# A nanobody against bacterial 4-hydroxybenzoyl-CoA thioesterase

How do you grip a surface crowded with charge? This site on 4-hydroxybenzoyl-CoA thioesterase mixes acidic and basic side chains across helices and a loop, with little hydrophobic surface between them. A binder has to repay the cost of stripping water from those charges.

The target sequence: MKIVHHANYVRYLELARVAWMDEHDRPYRAYVAEGLHFATIRVEVDYRRSAAFDDVLEIATWMEWVRGASLRMSYAIHREGEVLAVAATEHAMVDESGRPRRIPKDRRDALATRALSRRQGA

The starting nanobody: QVKLEESGGGLVQAGGSLRLSCAASGSTLNIRIMGWFRQAPGKEREFVADIGLKRNRTYYADSVKGRFTIYRDNYKNTVYLQMNSLKPEDTAVYYCNAYDKKTGKDYWGQGTQVTVSS

In silico complex, binder last:
Amino acid sequence: MKIVHHANYVRYLELARVAWMDEHDRPYRAYVAEGLHFATIRVEVDYRRSAAFDDVLEIATWMEWVRGASLRMSYAIHREGEVLAVAATEHAMVDESGRPRRIPKDRRDALATRALSRRQGA
Amino acid sequence: QVKLEESGGGLVQAGGSLRLSCAASGSTLNIRIMGWFRQAPGKEREFVADIGLKRNRTYYADSVKGRFTIYRDNYKNTVYLQMNSLKPEDTAVYYCNAYDKKTGKDYWGQGTQVTVSS
Repeated sequence: MKIVHHANYVRYLELARVAWMDEHDRPYRAYVAEGLHFATIRVEVDYRRSAAFDDVLEIATWMEWVRGASLRMSYAIHREGEVLAVAATEHAMVDESGRPRRIPKDRRDALATRALSRRQGA
Repeated sequence: QVKLEESGGGLVQAGGSLRLSCAASGSTLNIRIMGWFRQAPGKEREFVADIGLKRNRTYYADSVKGRFTIYRDNYKNTVYLQMNSLKPEDTAVYYCNAYDKKTGKDYWGQGTQVTVSS
């Protein structure tokens, strides 16, 4: 039996976030073109069940919150409807030199409407 | 090049309705998101609503949720903003915005004035 190592989920989270941005905001490269990057500052993974190599995984992805210079994404990793892991990542905006920057206001305002205020409030 | 033309602004009494239209023309093949921002005198421009043209996902600012509806023409790059139950605080210049995924650029219309009298 093959087991997916937990480091693989971190790579999948990055791909899921990039796909989420492409669907719901601007693609990540649009920020890069303006000299802006989302630096990962926190990764949380709660492993619940093992996955096998070659499993087809579905990753539910949503934005928890966005602030002036940072945002949090949440993830649920499924196999055929069964939750294998839940995760979250936090990202800060930086320029090419790694200096902190604010998320551009028009982008931040639009992103705030994508942030789901489920049980956790506004 | 993408060109955005807004229409439908005007003067209306509080509680009334208006429908804004934004038509995108030119090289529109890669327009992925269209939406509306507004700017009142002396204030920063703020997000109102947008719609993803692939799956028609819609998002609204809290201040307009339940009163405004964004929708698009199925066969054109035209979006509409139906504004109901208008309030004096909705008075602003409304700008259409479109995002082109190929160029990575945002395009902006010239703006249309909406004035809600009390």

Numbering is sequential along each chain, not by an antibody scheme. None of these binders was made or assayed, so every structure and outcome is a computed prediction.

## Y to H at position 59

The binder's Y59, in CDR2, hydrogen-bonded to target H24 and packed against T113 and R114. With histidine there, the variant scored far below the starting design. No reliable binding pose emerged, perhaps because the shorter ring could not span both parts of the site.

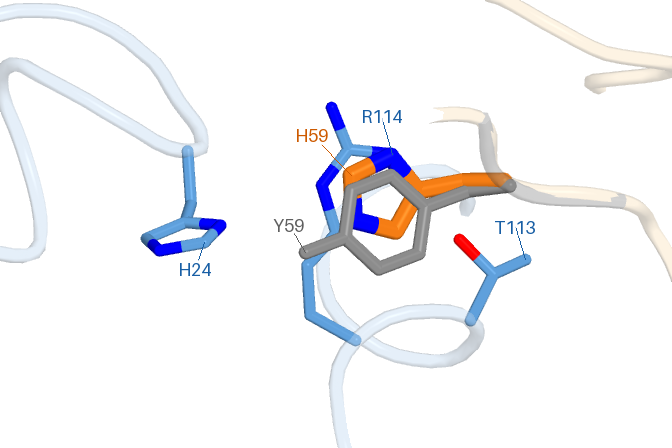
Y to H at position 59 (old side chain gray, new orange), overlaid on the earlier pose with target H24, T113 and R114 in blue. Each close-up shows one of several predicted models, with close polar atoms joined by dashes; the text follows the consensus of the predictions, so the two can differ.

## R to K at positions 32 and 55

In CDR1, R32 grazed target D22, while R55 in CDR2 packed against target E23 and formed a salt bridge with it. Predicted binding was stronger with both lysines, and this became the best design so far.

K32 hydrogen-bonded to the backbone of D22. K55 kept the packing without the salt bridge, and binder I33 lost its packing on target D25. The new hydrogen bond may have helped, but neither mutation was tested alone.

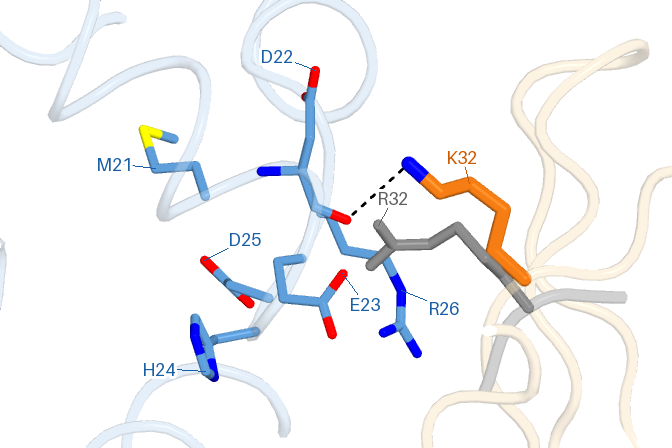
R to K at position 32, beside target residues M21 through R26.

## Y to D at position 59

Aspartate replaced the tyrosine that linked target H24 with T113 and R114. Predicted binding was greatly reduced, and the model could not place the binder with confidence. An acid near R114 sounds attractive, but it probably could not replace the ring's reach and packing.

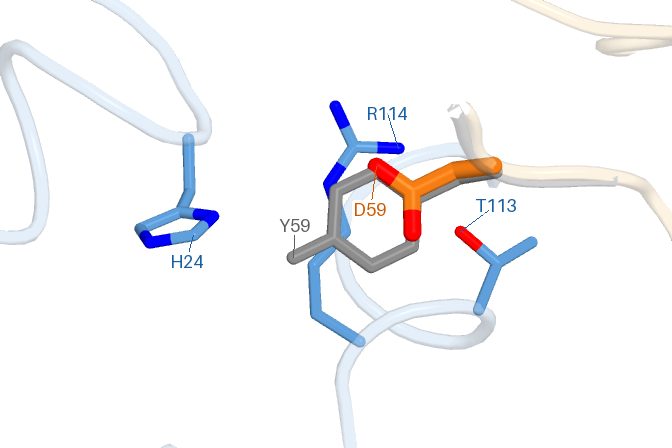
Y to D at position 59, overlaid on the earlier pose with target H24, T113 and R114.

## R to K at position 57, Y to L at position 99

Binder R57 rested against target H24, and Y99 in CDR3 lay across target R26, P27 and A30. This variant scored below the best design so far.

K57 made no lasting contact and L99 reached only R26, although binder K55 gained a salt bridge to E23. Lost packing at either position could account for the drop.

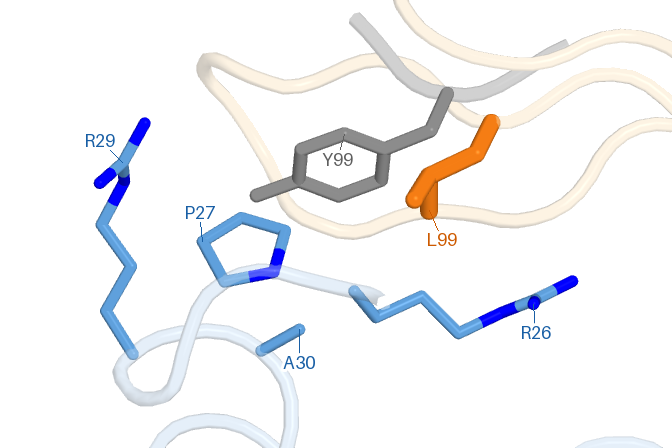
Y to L at position 99, with target R26, P27, R29 and A30.

## K to E at position 32, Y to L at position 59

K32 had hydrogen-bonded to the backbone of target D22, and Y59 had contacted H24, T113 and R114. Predicted binding was much weaker, with no dependable pose. Glutamate may be repelled by the acidic patch, and leucine cannot make tyrosine's hydrogen bond, so either could be responsible.

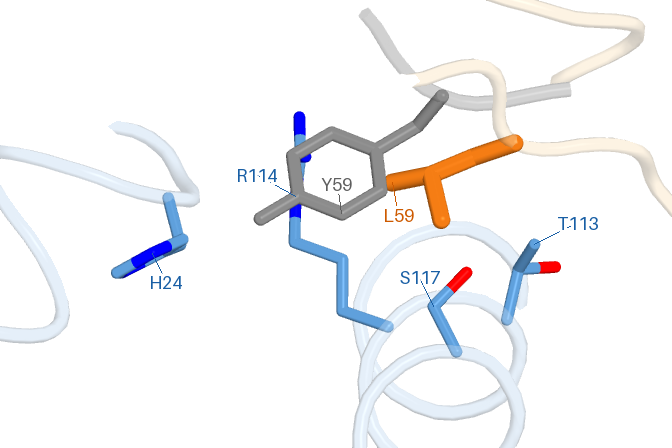
Y to L at position 59, with target H24, T113, R114 and S117.

## I to L at position 33, R to Y at position 57

Binder I33 brushed target E23, D25 and R26, while R57 packed against H24. The pair scored far below the best design so far, and its placement was uncertain. Losing a positive charge near E23 is one possible cause, and reshaping residue 33 is another.

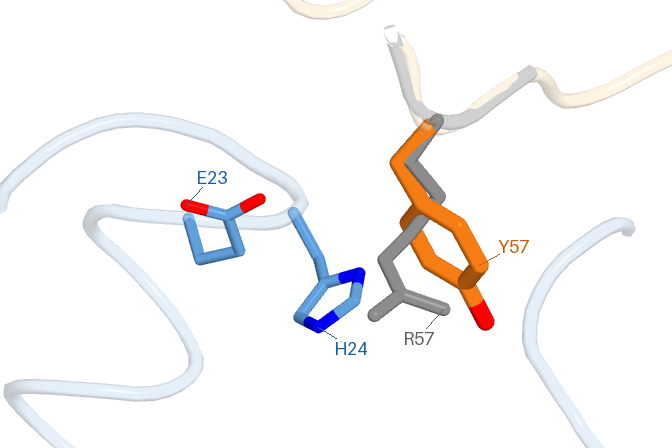
R to Y at position 57, overlaid on the earlier pose with target E23 and H24.

## I to L at position 31

I31, in CDR1, had no consistent contact with the target. Leucine improved predicted binding, and the mutation was carried forward. L31 made no consistent contact either, so the contacts do not explain the gain.

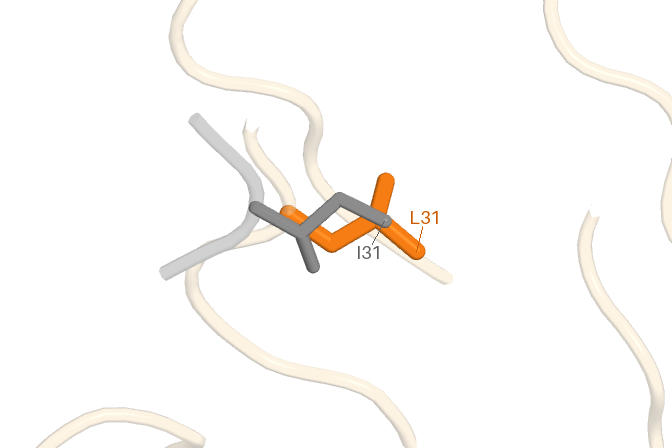
I to L at position 31, with no target residue near enough to draw.

## G to L at position 104

G104, in CDR3, made no regular contact with the target. Predicted binding was essentially unchanged, and glycine stayed. L104 packed against target R29, but binder K101 lost its backbone hydrogen bond to that residue, so the effects may have cancelled.

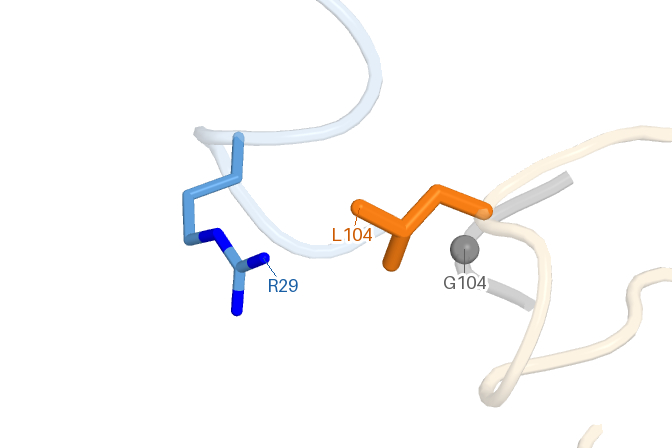
G to L at position 104, beside target R29.

## K to D at position 101, G to A at position 104

K101, in CDR3, held target R29 through a backbone hydrogen bond, while G104 had no stable partner. This variant scored above the best design so far and replaced it.

D101 kept the hydrogen bond and added a salt bridge to R29, while A104 lightly touched R29, A30 and A33. Elsewhere, binder K55 gained packing on E23, and K32 lost its contacts with D22. Offering an arginine an opposite charge plausibly helped, though alanine may have contributed.

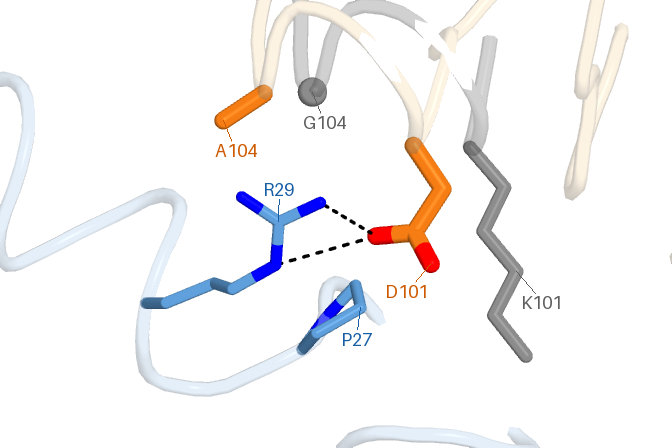
K to D at position 101 and G to A at position 104, with target P27 and R29.

## N to S at position 30, D to K at position 101

Binder N30 had no persistent target contact, whereas D101 had its salt bridge and backbone hydrogen bond with R29. Predicted binding was weaker.

S30 found no partner, and K101 kept only the backbone bond. Binder K32 regained its hydrogen bond to D22, but I33 and K55 lost their packing. The result fits a role for the side chain at 101, although serine's effect was not separated out.

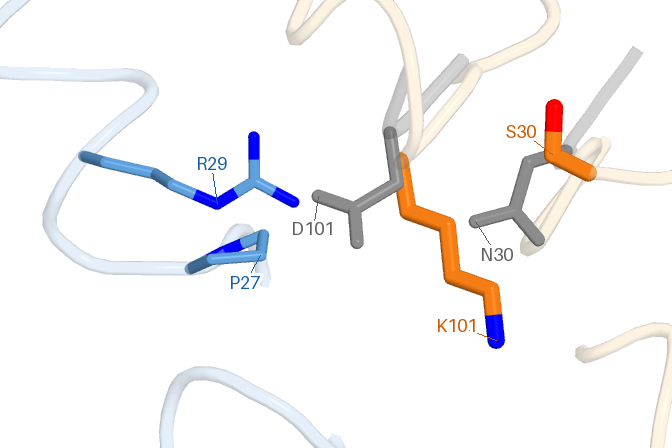
D to K at position 101 and N to S at position 30, with target P27 and R29.

## Y to V at position 59, D to E at position 106

Y59 spanned target H24, T113 and R114. The binder's D106, in CDR3, formed a salt bridge with target R26 while sitting near the like charge of E34. Predicted binding fell sharply, leaving no trustworthy pose. Given the earlier changes at 59, losing tyrosine could suffice, so this says little about glutamate.

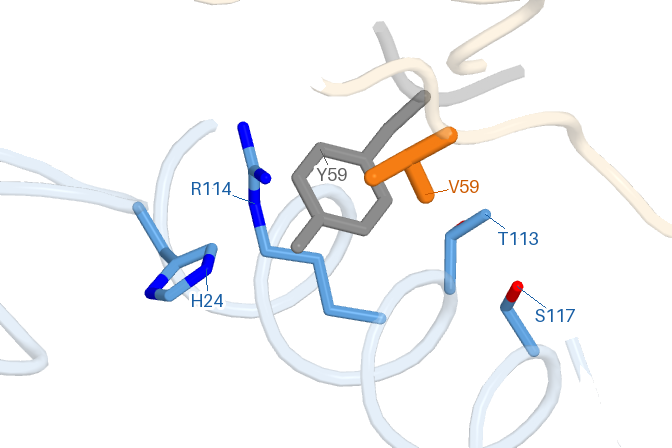
Y to V at position 59, with target H24, T113, R114 and S117.

## R to G at position 57, D to L at position 106

In the best design so far, R57 paired with target E23 and packed on H24, and binder D106 paired with R26. The variant scored far lower and could not be placed reliably. Both mutations removed a charged partner, which probably outweighed any relief of repulsion from E34.

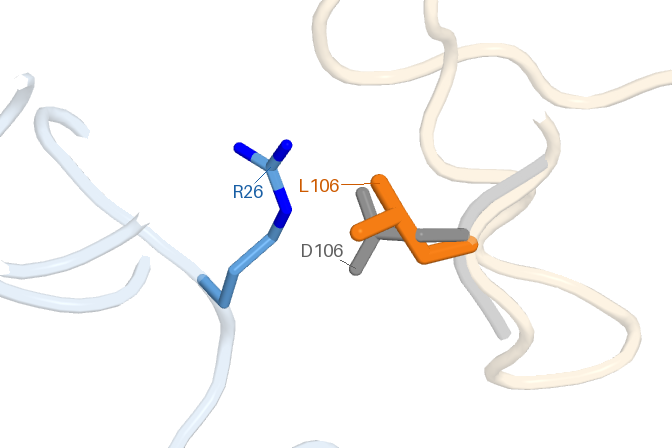
D to L at binder position 106, overlaid on the earlier pose with target R26.

## D to N at position 101

D101 engaged target R29 with both its backbone and its charge. With asparagine, predicted binding stayed about the same, and aspartate was retained. N101 kept the backbone bond and replaced the salt bridge with a hydrogen bond. A well-placed polar group therefore seems sufficient here, even without charge.

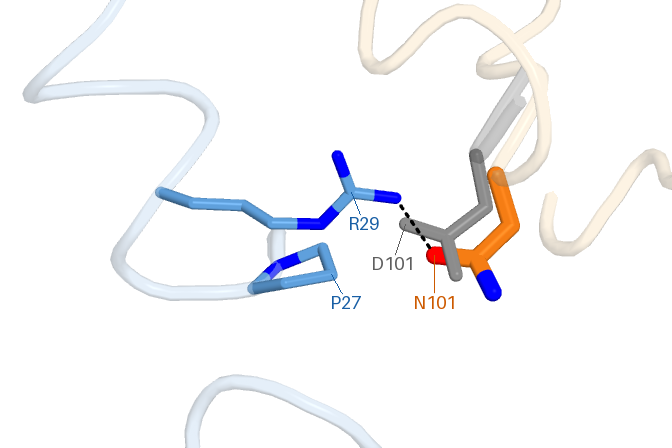
D to N at position 101, with target P27 and R29.

## Y to G at position 59, D to L at position 101

These mutations removed the ring contacting target H24, T113 and R114, and the acid paired with R29. Predicted binding was far weaker, and no convincing pose remained. The missing tyrosine probably dominated, leaving leucine's own effect unknown.

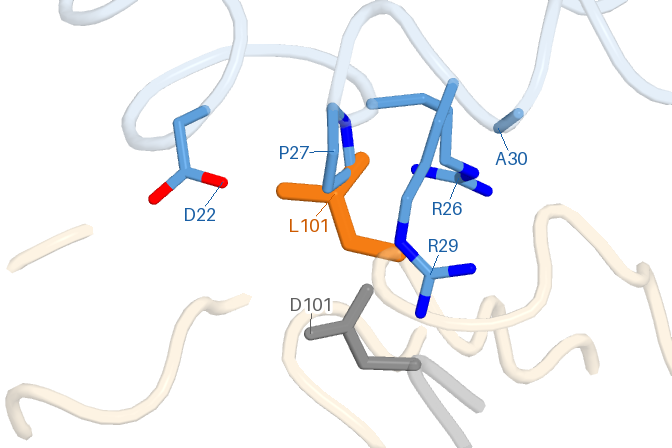
D to L at position 101, overlaid on the earlier pose with target D22, R26, P27, R29 and A30.

## Y to H at position 59, D to V at position 106

Y59 contacted target H24, T113 and R114, and binder D106 paired with R26. This combination scored far below the best design so far, without a credible pose. Histidine alone had done the same in the starting design, so valine need not be the cause.

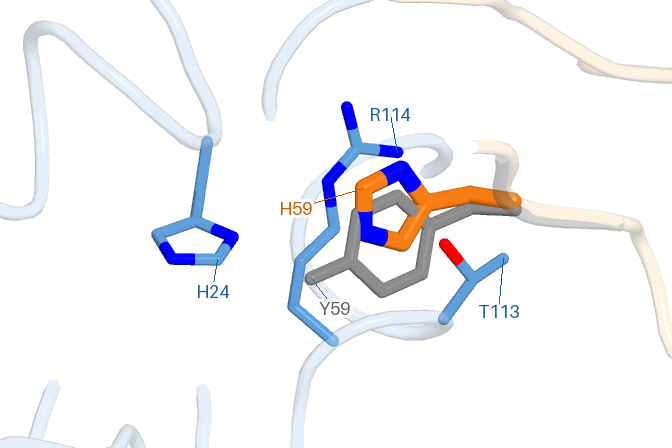
Y to H at position 59, overlaid on the earlier pose with target H24, T113 and R114.

## D to G at position 50

D50, in CDR2, formed a salt bridge with target R114. Glycine greatly reduced predicted binding and left the pose uncertain. This lone mutation suggests that R114 needs its countercharge when the binder covers it.

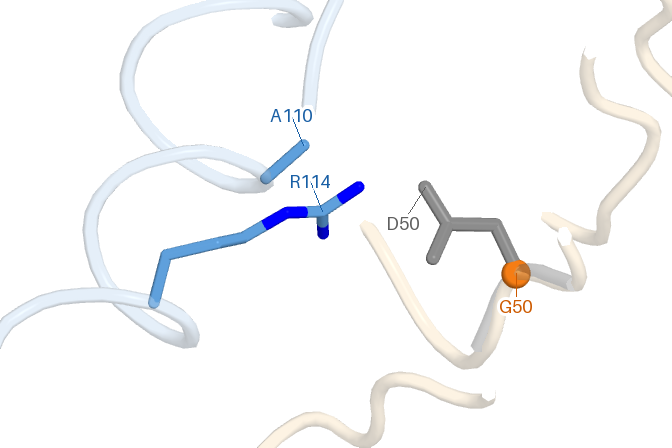
D to G at position 50, overlaid on the earlier pose with target A110 and R114.

## I to S at position 33, K to R at position 55

Binder I33 packed against target D25, and K55 against E23. Predicted binding was much weaker, with no reliable placement. The starting design had accommodated R55, which points tentatively to the loss of isoleucine's bulk.

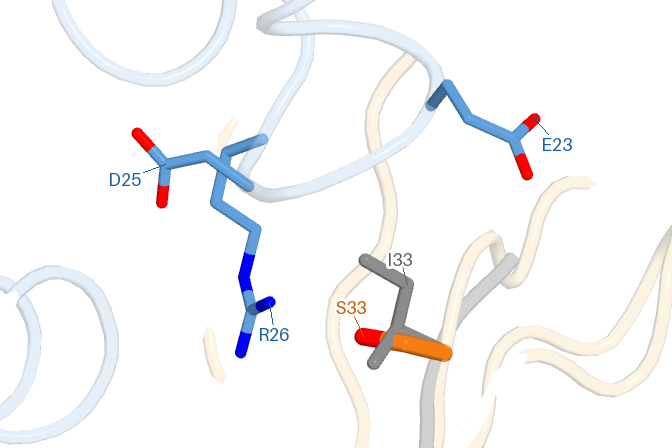
I to S at position 33, overlaid on the earlier pose with target E23, D25 and R26.

## D to T at position 101

Threonine replaced the aspartate that held target R29 by salt bridge and backbone hydrogen bond. The variant scored below the best design so far.

T101 kept only the backbone bond. As with lysine, binder K32 regained its hydrogen bond to D22 while I33 and K55 lost packing. Threonine's short, branched side chain apparently could not reach R29 as aspartate and asparagine did.

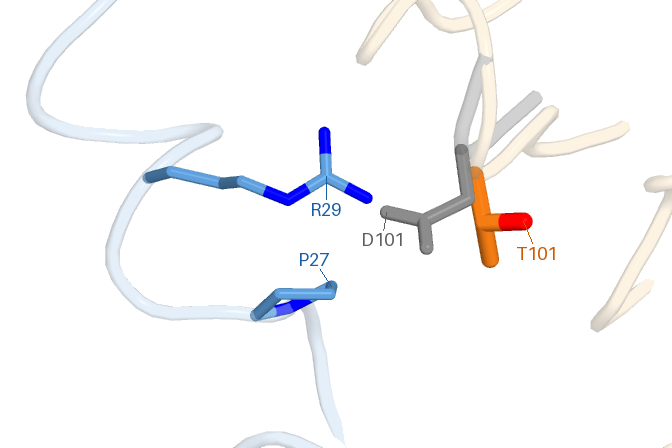
D to T at position 101, with target P27 and R29.

## D to Y at position 50

Tyrosine replaced the acid paired with target R114. Predicted binding was severely reduced, and no pose could be trusted. Crowding is possible, but tiny glycine fared similarly, so the lost salt bridge is the simpler explanation.

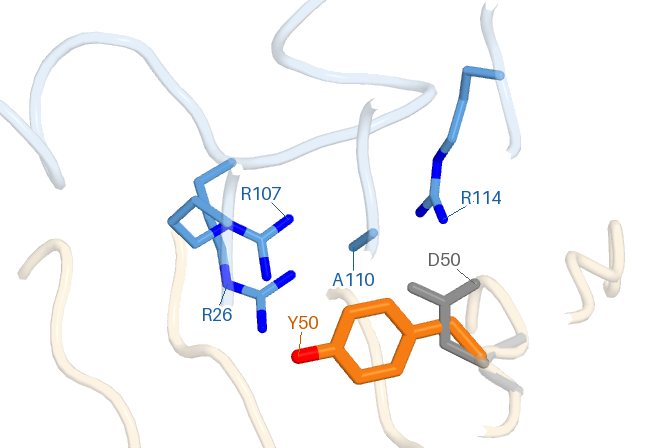
D to Y at position 50, overlaid on the earlier pose with target R26, R107, A110 and R114.

## The resulting design

The best design overall carried I to L at position 31, R to K at positions 32 and 55, K to D at position 101 and G to A at position 104. It scored far above the start, with a confidently modelled interface. In that model, binder K32 formed a salt bridge with target D22, and binder D62 with target R118.

Its sequence: QVKLEESGGGLVQAGGSLRLSCAASGSTLNLKIMGWFRQAPGKEREFVADIGLKKNRTYYADSVKGRFTIYRDNYKNTVYLQMNSLKPEDTAVYYCNAYDDKTAKDYWGQGTQVTVSS

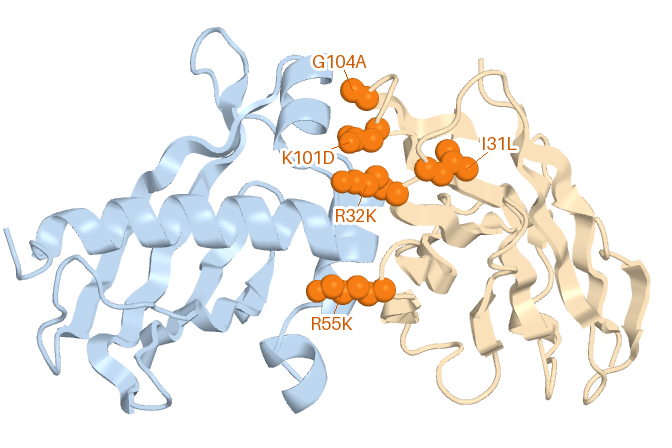
The final complex, with the target pale blue, the binder pale orange and side chains that differ from the start as orange spheres.

## What this target wants

The predictions favored tyrosine at binder position 59, linking target H24 with T113 and R114, and aspartate at 50, paired with R114. Every variant that changed either scored far lower. At 101 they favored aspartate or asparagine, whose side chains reached target R29, over threonine or lysine.

With less certainty, since these were changed only in pairs, they favored keeping binder K32, K55 and R57 beside the acidic D22 and E23, I33 against D25, Y99 across R26, P27 and A30, and the binder's D106 paired with R26. Framework residues F37, R45, F47 and W108 supported the interface along the target's K105 to T113 stretch, but were never varied.

The predictions argued against stripping a target arginine of its partner, shrinking the aromatic contacts, or assuming that a new contact is a gain when it displaces an old one.